Q: What is the target?

A: It is an HTH merR-type domain-containing protein from Micromonosporaceae, or possibly one domain of it.

Q: Here is its sequence: MILVDGELWGTAREIADQLGHGVTIRAVRYWASDQGLRKARIADGHGRPQVRYPLGQASRIELEMRDRGSVRGRRS

And here is the starting binder, a nanobody: QVQLVESGGGLVQAGGSLRLSCAASGRTFSIKVVGWFRQAPGKEREFVAAILWKSGGTYYADSVKGRFTISRDNAKNTVYLQMNSLKPEDTAVYYCAAQTDYGILNDASYYNYWGQGTQVTVSS

Predicted complex (target, then binder):
């Protein structure tokens, strides 16, 4: 992952691998279109620029998705 | 729920080496990032290095790049800071800290748990 102003940014694969919990590359890309996950094309100095996502935001979205998938999340 | 204990500080001459340890206990499964910070007398606390708990990715302040190495031993829940080519300006109290949610790596306010600190003194 790449550090940008103290924030970690990773490719969809790097994010999925870091988060675990069955998170897929497809899910990370879907969060950018559906859940407001930020993205930017960022080079790492070793190849073509790749689309990268902020790890902190992705982690918070993943946690919310796990909470919403829980039966205990139904209260009304 | 996470406890951090630093060790390995001491007095060392300039150009010398020292290895700090940070032993984590309690709910260590919640740890996302472990970082080292330091505070010299009369100065603000500053970021030194961080390691991602799961992947082992490492990040360093410019002032220590090439001299310090952060690493971890998952079997022992321990993070290390190997400090080489020590200078008098490295003299500080060194703190181990943990994030349980991914935040800004070089901002102390994003770290939920802190050790007590260990003194490192580099004499000329």
């Amino acid at each position: 992952m790449i550090l940008v102003d103290g924030e970690l940014w990773g490719t969809a694969r790097e994010i999925a691998d870091q988060l675990g919990h069955g998170v897929t590359i497809r899910a990370v890309r879907y969060w950018a279109s559906d859940q407001g996950l930020r993205k930017a094309r960022i080079a790492d100095g070793h190849g073509r620029p790749q689309v990268r996502y902020p790890l902190g935001q992705a982690s918070r979205i993943e946690l919310e998705m796990r909470d919403r998938g829980s039966v205990r999340g139904r209260r009304s | 729920q996470v406890q951090l204990v630093e060790s390995g500080g001491g007095l060392v001459q300039a150009g010398g080496s020292l290895r700090l340890s940070c032993a984590a206990s309690g709910r260590t499964f919640s740890i996302k990032v472990v970082g080292w910070f330091r505070q010299a007398p009369g100065k603000e606390r500053e970021f030194v290095a961080a390691i991602l708990w799961k992947s082992g990715g490492t990040y360093y302040a410019d002032s220590v790049k090439g001299r310090f190495t952060i690493s971890r031993d998952n079997a022992k829940n321990t993070v290390y800071l190997q400090m080489n080519s020590l200078k008098p300006e490295d003299t500080a109290v060194y703190y181990c800290a943990a994030q349980t949610d991914y935040g800004i790596l070089n901002d102390a306010s994003y770290y939920n748990y802190w050790g007590q600190g260990t003194q490192v003194t580099v004499s000329s």

Numbering sequentially along each chain, without an antibody scheme, where do they meet?

A: The site joins the target's strand residues L3 and L8 and loop residue G6 to a helical surface bearing D17, Q18, L55 and S59. All structures and binding effects here are predictions from computer-built interfaces, not measurements.

In the binder's CDR2, L52 and Y59 lie against the target's strand leucines, K54 hydrogen-bonds to the backbone of target D17, and S55 to target Q18. In CDR3, Y102 rests on the helical surface, I104 meets target G6, and L105 spans target L3, G6 and L8.

Q: Call the best design so far the incumbent. Does editing the binder with K54->T + G103->S + L105->R + N106->G improve on it?

A: No, predicted binding declines sharply, and the mutant has no reliable placement on the target. Binder L105 had covered target L3 and L8 while making a backbone hydrogen bond with G6. A charged arginine plausibly suits those leucines poorly, and threonine may not reach target D17 as lysine did, but no single edit can be blamed.

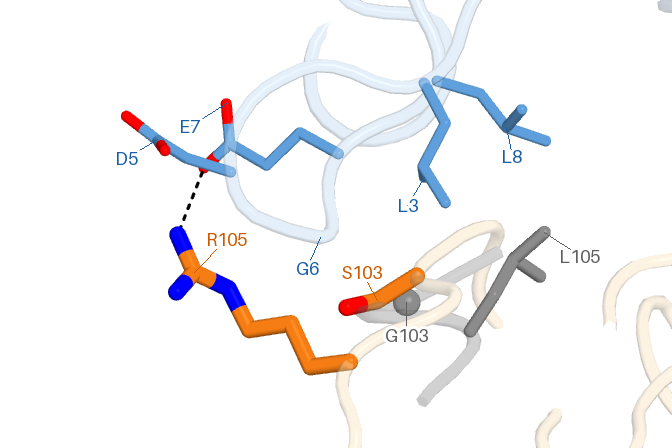
L105->R and G103->S near target L3, G6 and L8, with old side chains gray, new ones orange and target residues blue. The close-ups each come from a single predicted structure, whose polar contacts are dashed; the text goes by what most predictions agree on, which may be fewer bonds.

Q: Which direction does affinity move with I104->L?

A: Upward, by prediction, so this mutant becomes the incumbent. Isoleucine touched only target G6, whereas leucine reaches E7 too, and binder N106 now settles against G6. Moving the side chain's branch one carbon outward probably fits this turn of the target better.

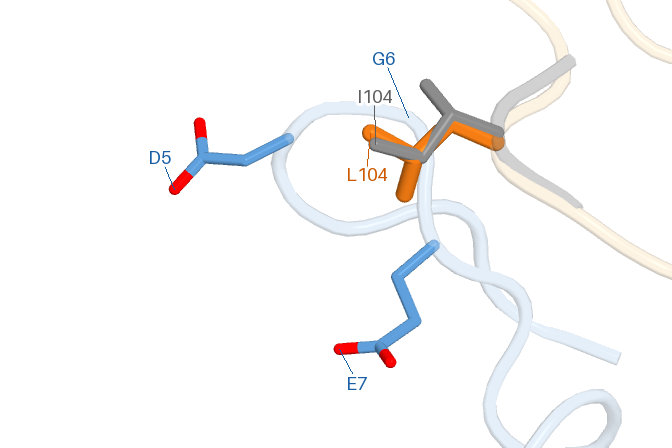
I104->L beside target D5, G6 and E7.

Q: Is S55->T + A108->L an improvement or a regression?

A: A predicted improvement, and both edits are carried forward. Binder T55 keeps serine's hydrogen bond to target Q18 and, with an extra methyl group, also presses against that residue. Binder position 108 has no lasting contact before or after, and N106 loses its hold on target G6. The closer fit at Q18 is a plausible cause, though neither edit is tested alone.

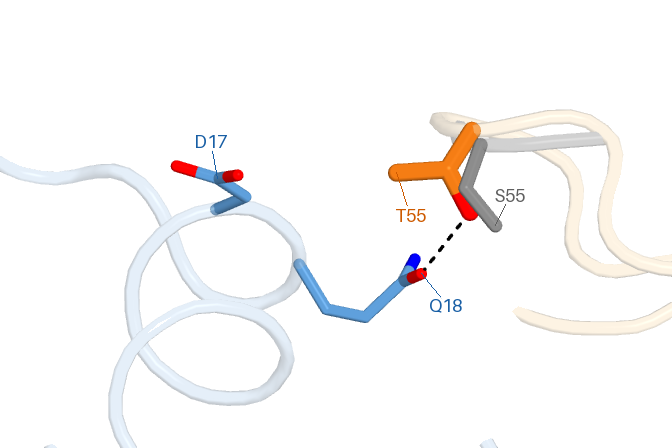
S55->T beside target D17 and Q18.

Q: Tell me if Y102->R compromises binding.

A: Yes, modelled binding is severely compromised. Binder Y102 hydrogen-bonds to target Q18 and lies against Q18, L19, L55 and S59, while the arginine mutant finds no dependable binding position. This partly greasy surface seems to prefer an aromatic ring to a flexible, charged chain.

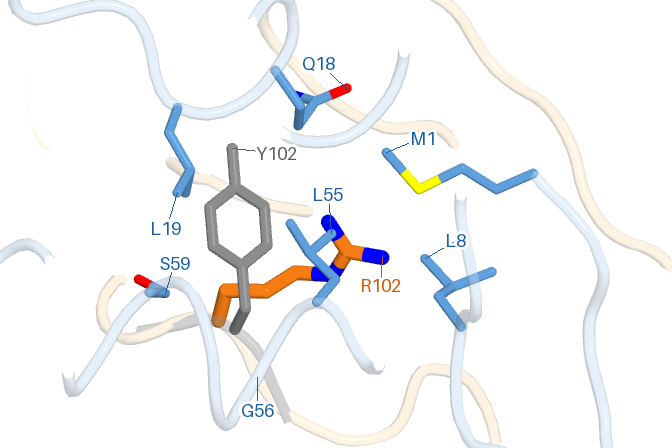
Y102->R laid onto the earlier design's pose, among target Q18, L19, L55 and S59.

Q: Does F29->S + T58->A bring about stronger binding?

A: No, computed binding roughly matches the incumbent's, so neither edit is kept. Binder positions 29, in CDR1, and 58, in CDR2, have no persistent target contact in either form. Binder Y59 gains a hydrogen bond to the backbone of target M1, without evident benefit.

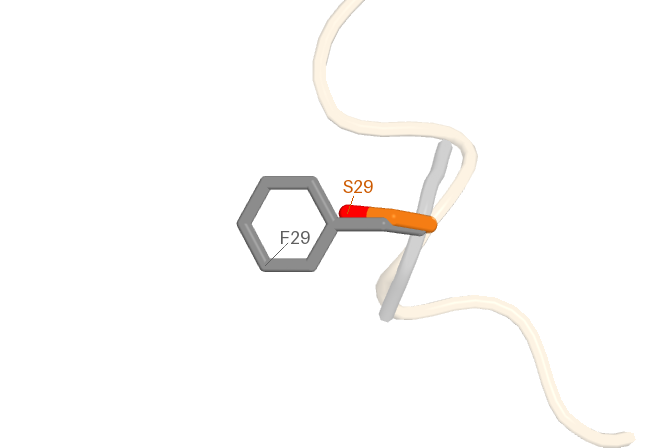
F29->S, with no target residue close enough to draw.

Q: Is the binder worse after T58->A alone?

A: No, it is expected to bind about the same, and the incumbent stays. Neither threonine nor alanine engages the target steadily, so the hydroxyl appears dispensable even next door to binder Y59.

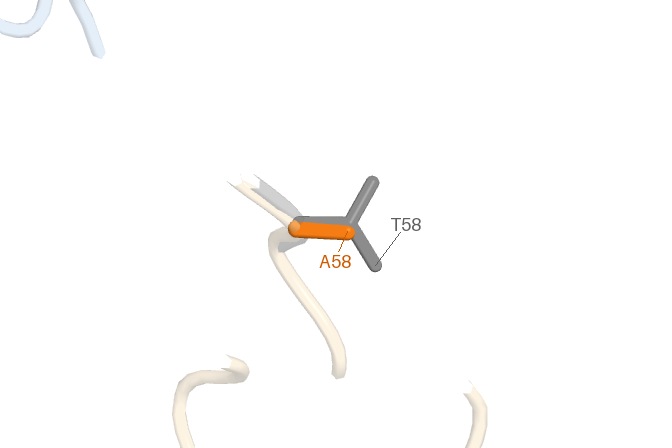
T58->A, with no target residue in drawing range.

Q: Does the K54->E + Y59->I version have improved binding?

A: No, predicted binding falls steeply. Binder E54 loses lysine's hydrogen bond to the target D17 backbone and only grazes Q18. Binder I59 still meets target L3 and L8 but gives up tyrosine's contact with M1, and binder Y102 loses target L19. Repulsion near the acidic D17 and reduced hydrophobic cover could both contribute.

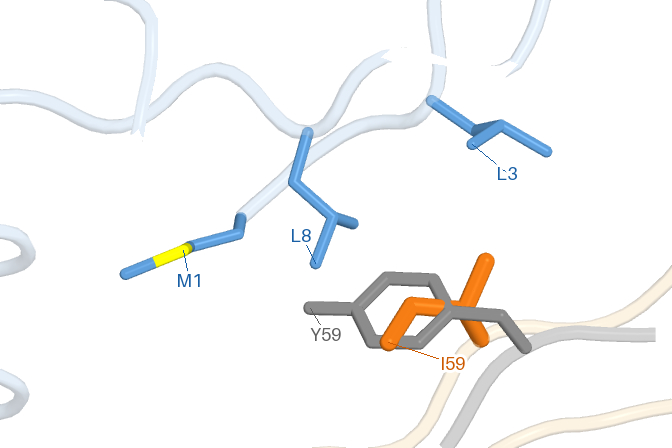
Y59->I beside target M1, L3 and L8.

Q: Which way does affinity go with L52->H + L104->T?

A: Far downward in the prediction, with no trustworthy bound arrangement. Binder L52 had rested against target L8 and Q18, and binder L104 against target G6 and E7. Both replacements are more polar and differently shaped, which may spoil that fit, but their effects cannot be separated.

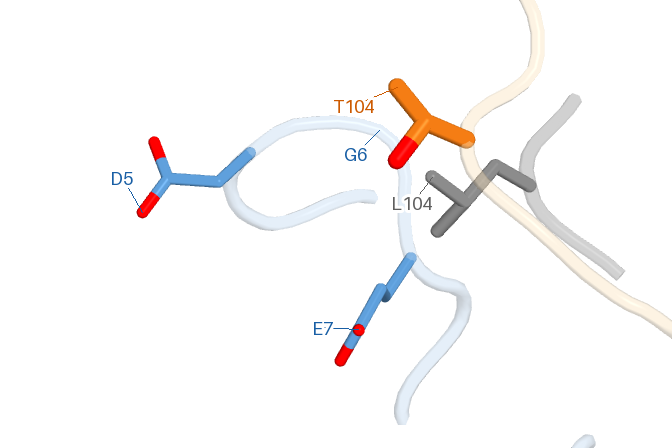
L104->T beside target D5, G6 and E7.

Q: Is L52->G + Y59->Q + G103->F + L105->K a step forward or back?

A: A large predicted step back, and the model cannot place the mutant with confidence. Binder L52, Y59 and L105 all converge on target L8, and the latter two also cover L3. Deleting one side chain and making two polar probably dismantles this hydrophobic cluster. Phenylalanine also adds bulk where binder G103 just brushed target G6.

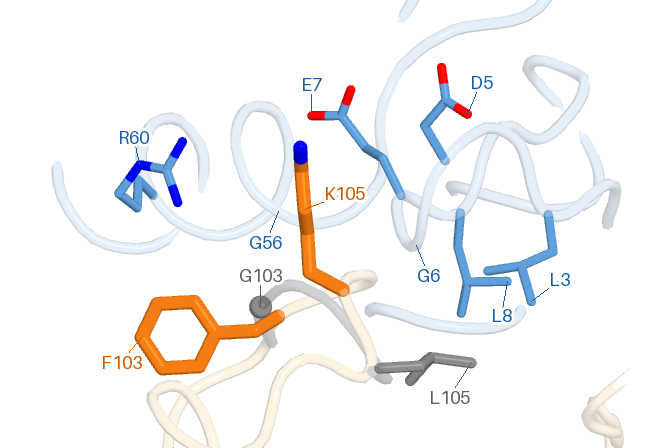
L105->K and G103->F laid onto the earlier design's pose, near target L3, G6, L8 and R60.

Q: Does L52->I + K54->Y + Y59->H + Y102->N compromise binding?

A: Yes, heavily, according to the model, which leaves the new contacts uncertain. The original residues reached both the target's strand leucines and its helical surface. Asparagine likely cannot span target Q18, L55 and S59 as binder Y102 did, though any of these edits might contribute.

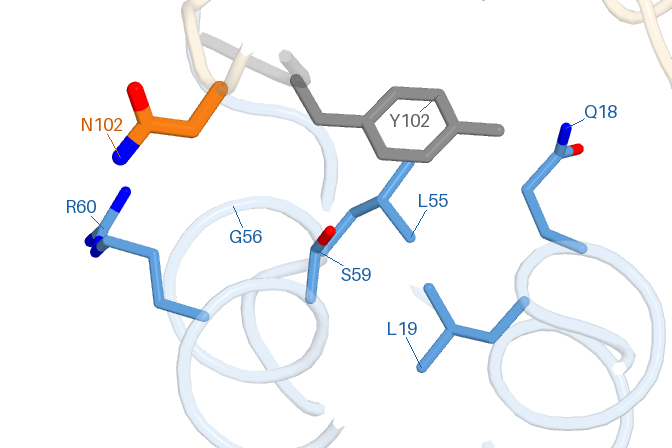
Y102->N laid onto the earlier design's pose, among target Q18, L19, L55 and S59.

Q: Does stronger binding result from L52->V + Y59->W?

A: No, expected binding weakens greatly, and no convincing complex emerges. Binder L52 and Y59 had shared target L8, with Y59 also covering M1 and L3. Both replacements are hydrophobic, but valine is shorter and tryptophan bulkier, suggesting that this patch needs the proper shape as well as greasiness.

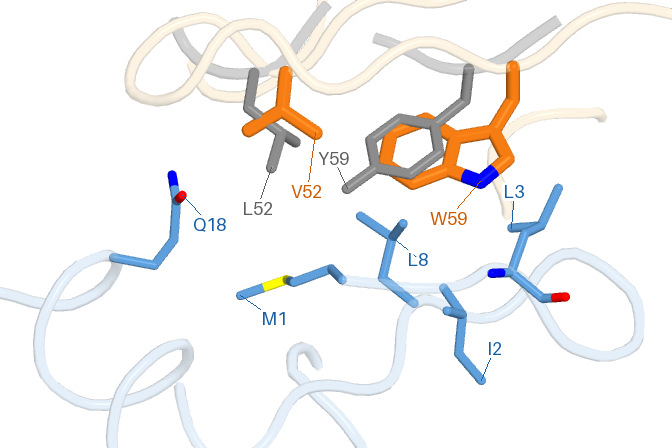
Y59->W and L52->V near target M1, L3, L8 and Q18.

Q: Does F29->S by itself make a worse binder?

A: No, predicted binding is about the same, and the edit is not adopted. Neither side chain holds on to the target. This agrees with the earlier pairing with T58->A: the two appear neutral separately as well as together.

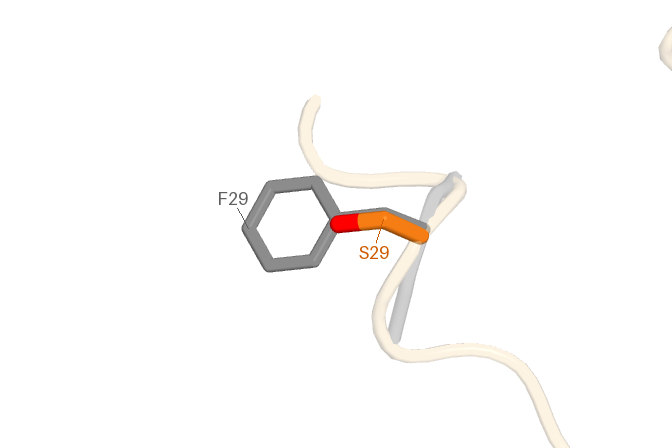
F29->S, with no target residue near enough to show.

Q: Is binding improved with Y110->D?

A: No, it is computed to be on a par, so the incumbent stands. This CDR3 position makes no sustained target contact as tyrosine or aspartate, which may be why so drastic a chemical change is tolerated.

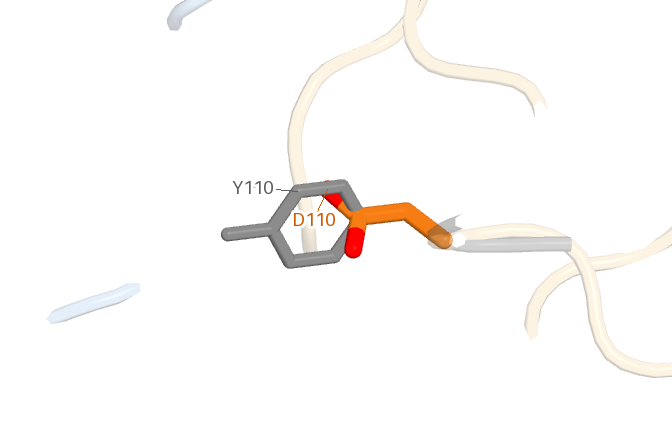
Y110->D, with no target residue close enough to draw.

Q: Where does affinity move with T55->R?

A: Essentially nowhere, in the prediction, and T55 stays. Arginine trades threonine's hydrogen bond to target Q18 for a salt bridge with D17, and lies against both. The backbone of binder K54 gains a hydrogen bond to target Q18, while binder Y102 loses its packing there. The gains and losses may simply cancel.

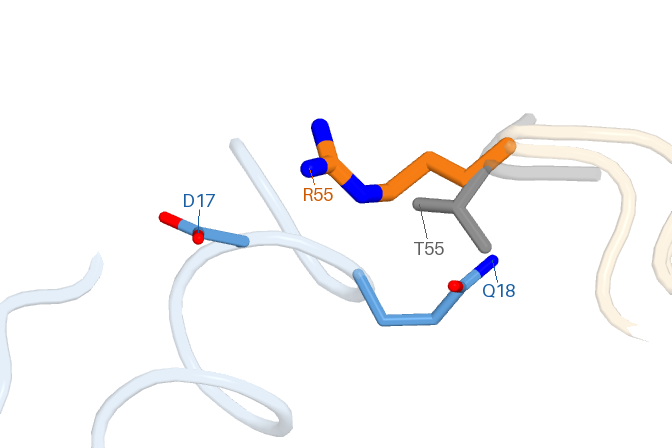
T55->R beside target D17 and Q18.

Q: Is the Y59->K mutant an improvement or a regression?

A: A major predicted regression, with no well-defined docking. Binder Y59 had spread its ring over target M1, L3 and L8, all hydrophobic. Lysine offers a narrow chain and a charge, probably a poor substitute. Because this edit comes alone, it points directly to the importance of position 59.

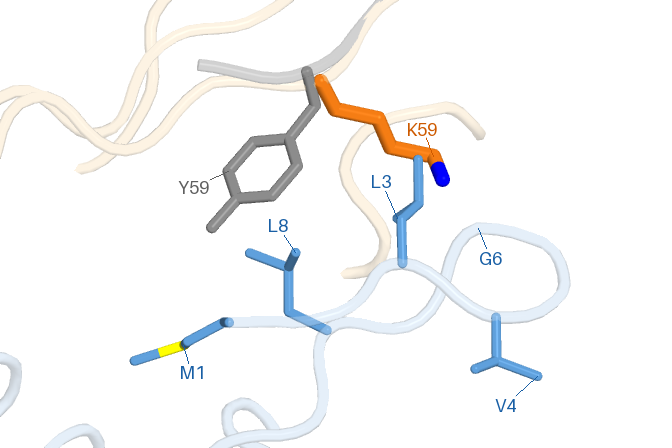
Y59->K laid onto the earlier design's pose, near target M1, L3 and L8.

Q: Tell me whether T100->I + D101->N + Y110->D + Y111->W compromises binding.

A: It doesn't; predicted binding strengthens, and all four edits enter the incumbent. None of these CDR3 positions contacts the target steadily before or after, although binder N106 regains its contact with target G6. The contacts don't really explain the gain, and an effect on loop shape is only a guess. Y110->D was neutral alone, so the other edits or the combination probably matter.

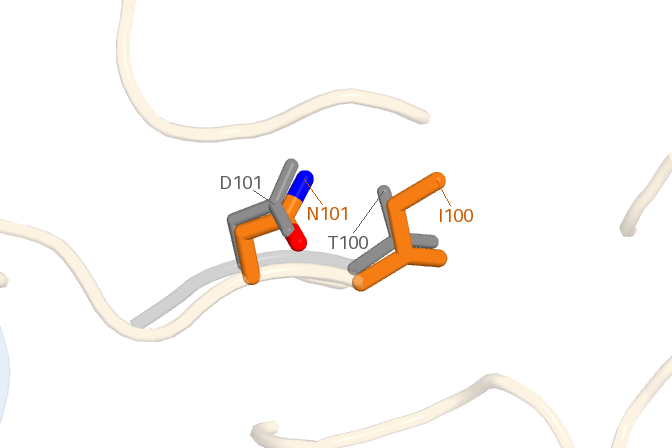
T100->I and D101->N, with no target residue in drawing range.

Q: Does Y102->F + N106->S give stronger binding than this incumbent?

A: No, modelled binding weakens. Binder F102 still lies against target Q18, L55 and S59, but lacks the hydroxyl and loses both the Q18 hydrogen bond and the L19 contact. Binder S106 only skims target D5 and G6, where asparagine sat against G6, and binder L52 loses target Q18. The retained ring may explain why the drop is milder than with Y102->R, but either edit could cause it.

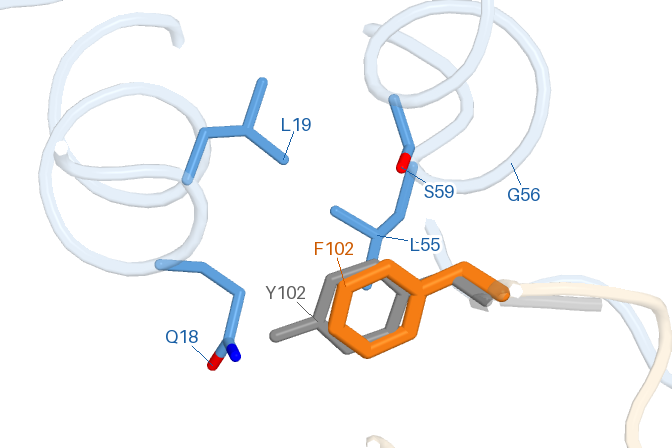
Y102->F among target Q18, L19, L55 and S59.

Q: Is the binder worse after K54->R?

A: No, it is predicted to bind about equally, and K54 is retained. Arginine preserves the hydrogen bond to the target D17 backbone, adds one to the Q18 backbone and leans on Q18. Either long, positive side chain seems to serve, and the extra contacts bring no clear advantage.

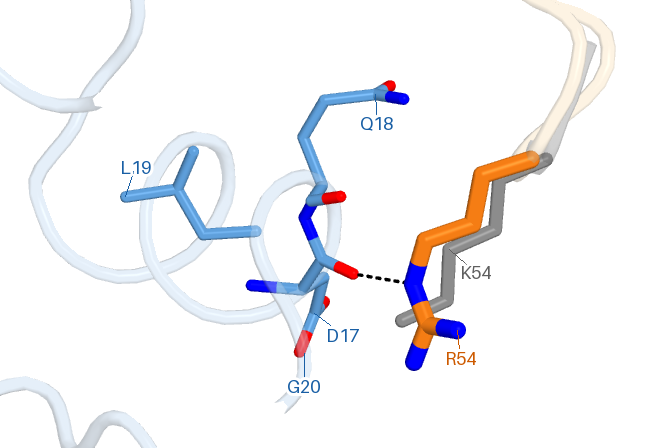
K54->R beside target D17, Q18, L19 and G20.

Q: Has binding improved in the N106->L version?

A: No, predicted binding declines, so the edit is dropped. Leucine meets target G6 just as asparagine did, and binder Y59 even gains contact with target I2 and a hydrogen bond to the M1 backbone. These contacts don't account for the loss; perhaps asparagine better suits the loop's shape or its exposure to water.

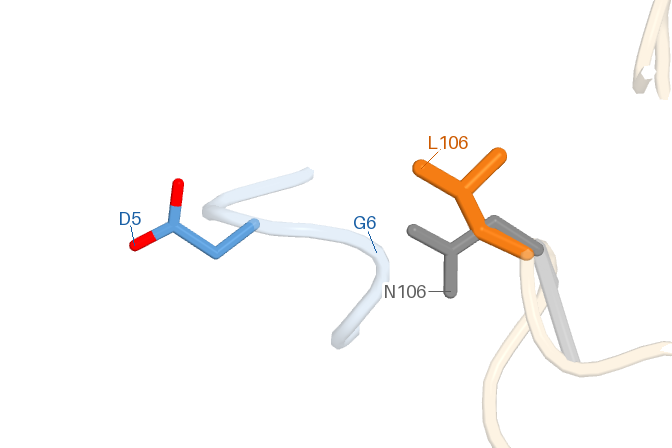
N106->L beside target D5 and G6.

Q: Which design is best overall?

A: The one carrying S55->T + T100->I + D101->N + I104->L + A108->L + Y110->D + Y111->W. It is predicted to bind far better than the start, with a confidently modelled interface. Its sequence is: QVQLVESGGGLVQAGGSLRLSCAASGRTFSIKVVGWFRQAPGKEREFVAAILWKTGGTYYADSVKGRFTISRDNAKNTVYLQMNSLKPEDTAVYYCAAQINYGLLNDLSDWNYWGQGTQVTVSS

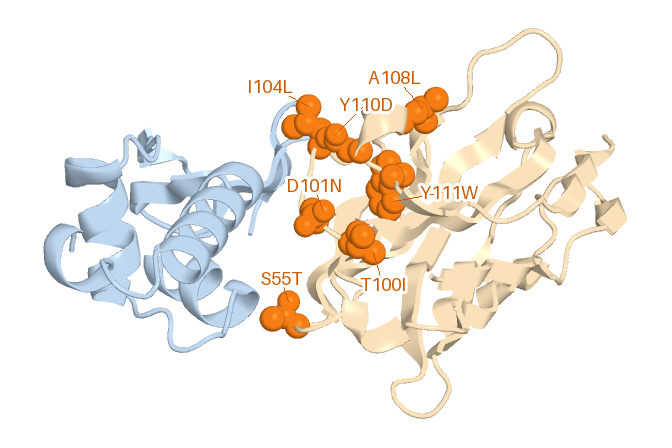
The whole final complex, with the target pale blue, the binder pale orange and side chains that differ from the start as orange spheres.

Q: What does this target want from a binder?

A: The predictions favor well-fitted hydrophobic cover over target M1, L3 and L8, supplied by binder L52, Y59 and L105, with L105 also bonded backbone to backbone with target G6. Along target G6 and E7, they prefer leucine to isoleucine at binder 104, and asparagine to leucine at 106.

On the helical side, they favor tyrosine at binder 102, offering a ring for the surface around target L55 and a hydroxyl for Q18. Lysine or arginine suits binder 54, near target D17, and threonine or arginine suits binder 55. Binder positions 29, 58 and 110 tolerate the replacements tried, and CDR3 edits outside the contact surface can help in combination.

They disfavor charged replacements at binder 59 or 102, and combinations that shrink, enlarge or add polarity to the residues covering the target's leucines. An extra hydrogen bond or salt bridge does not by itself promise better predicted binding.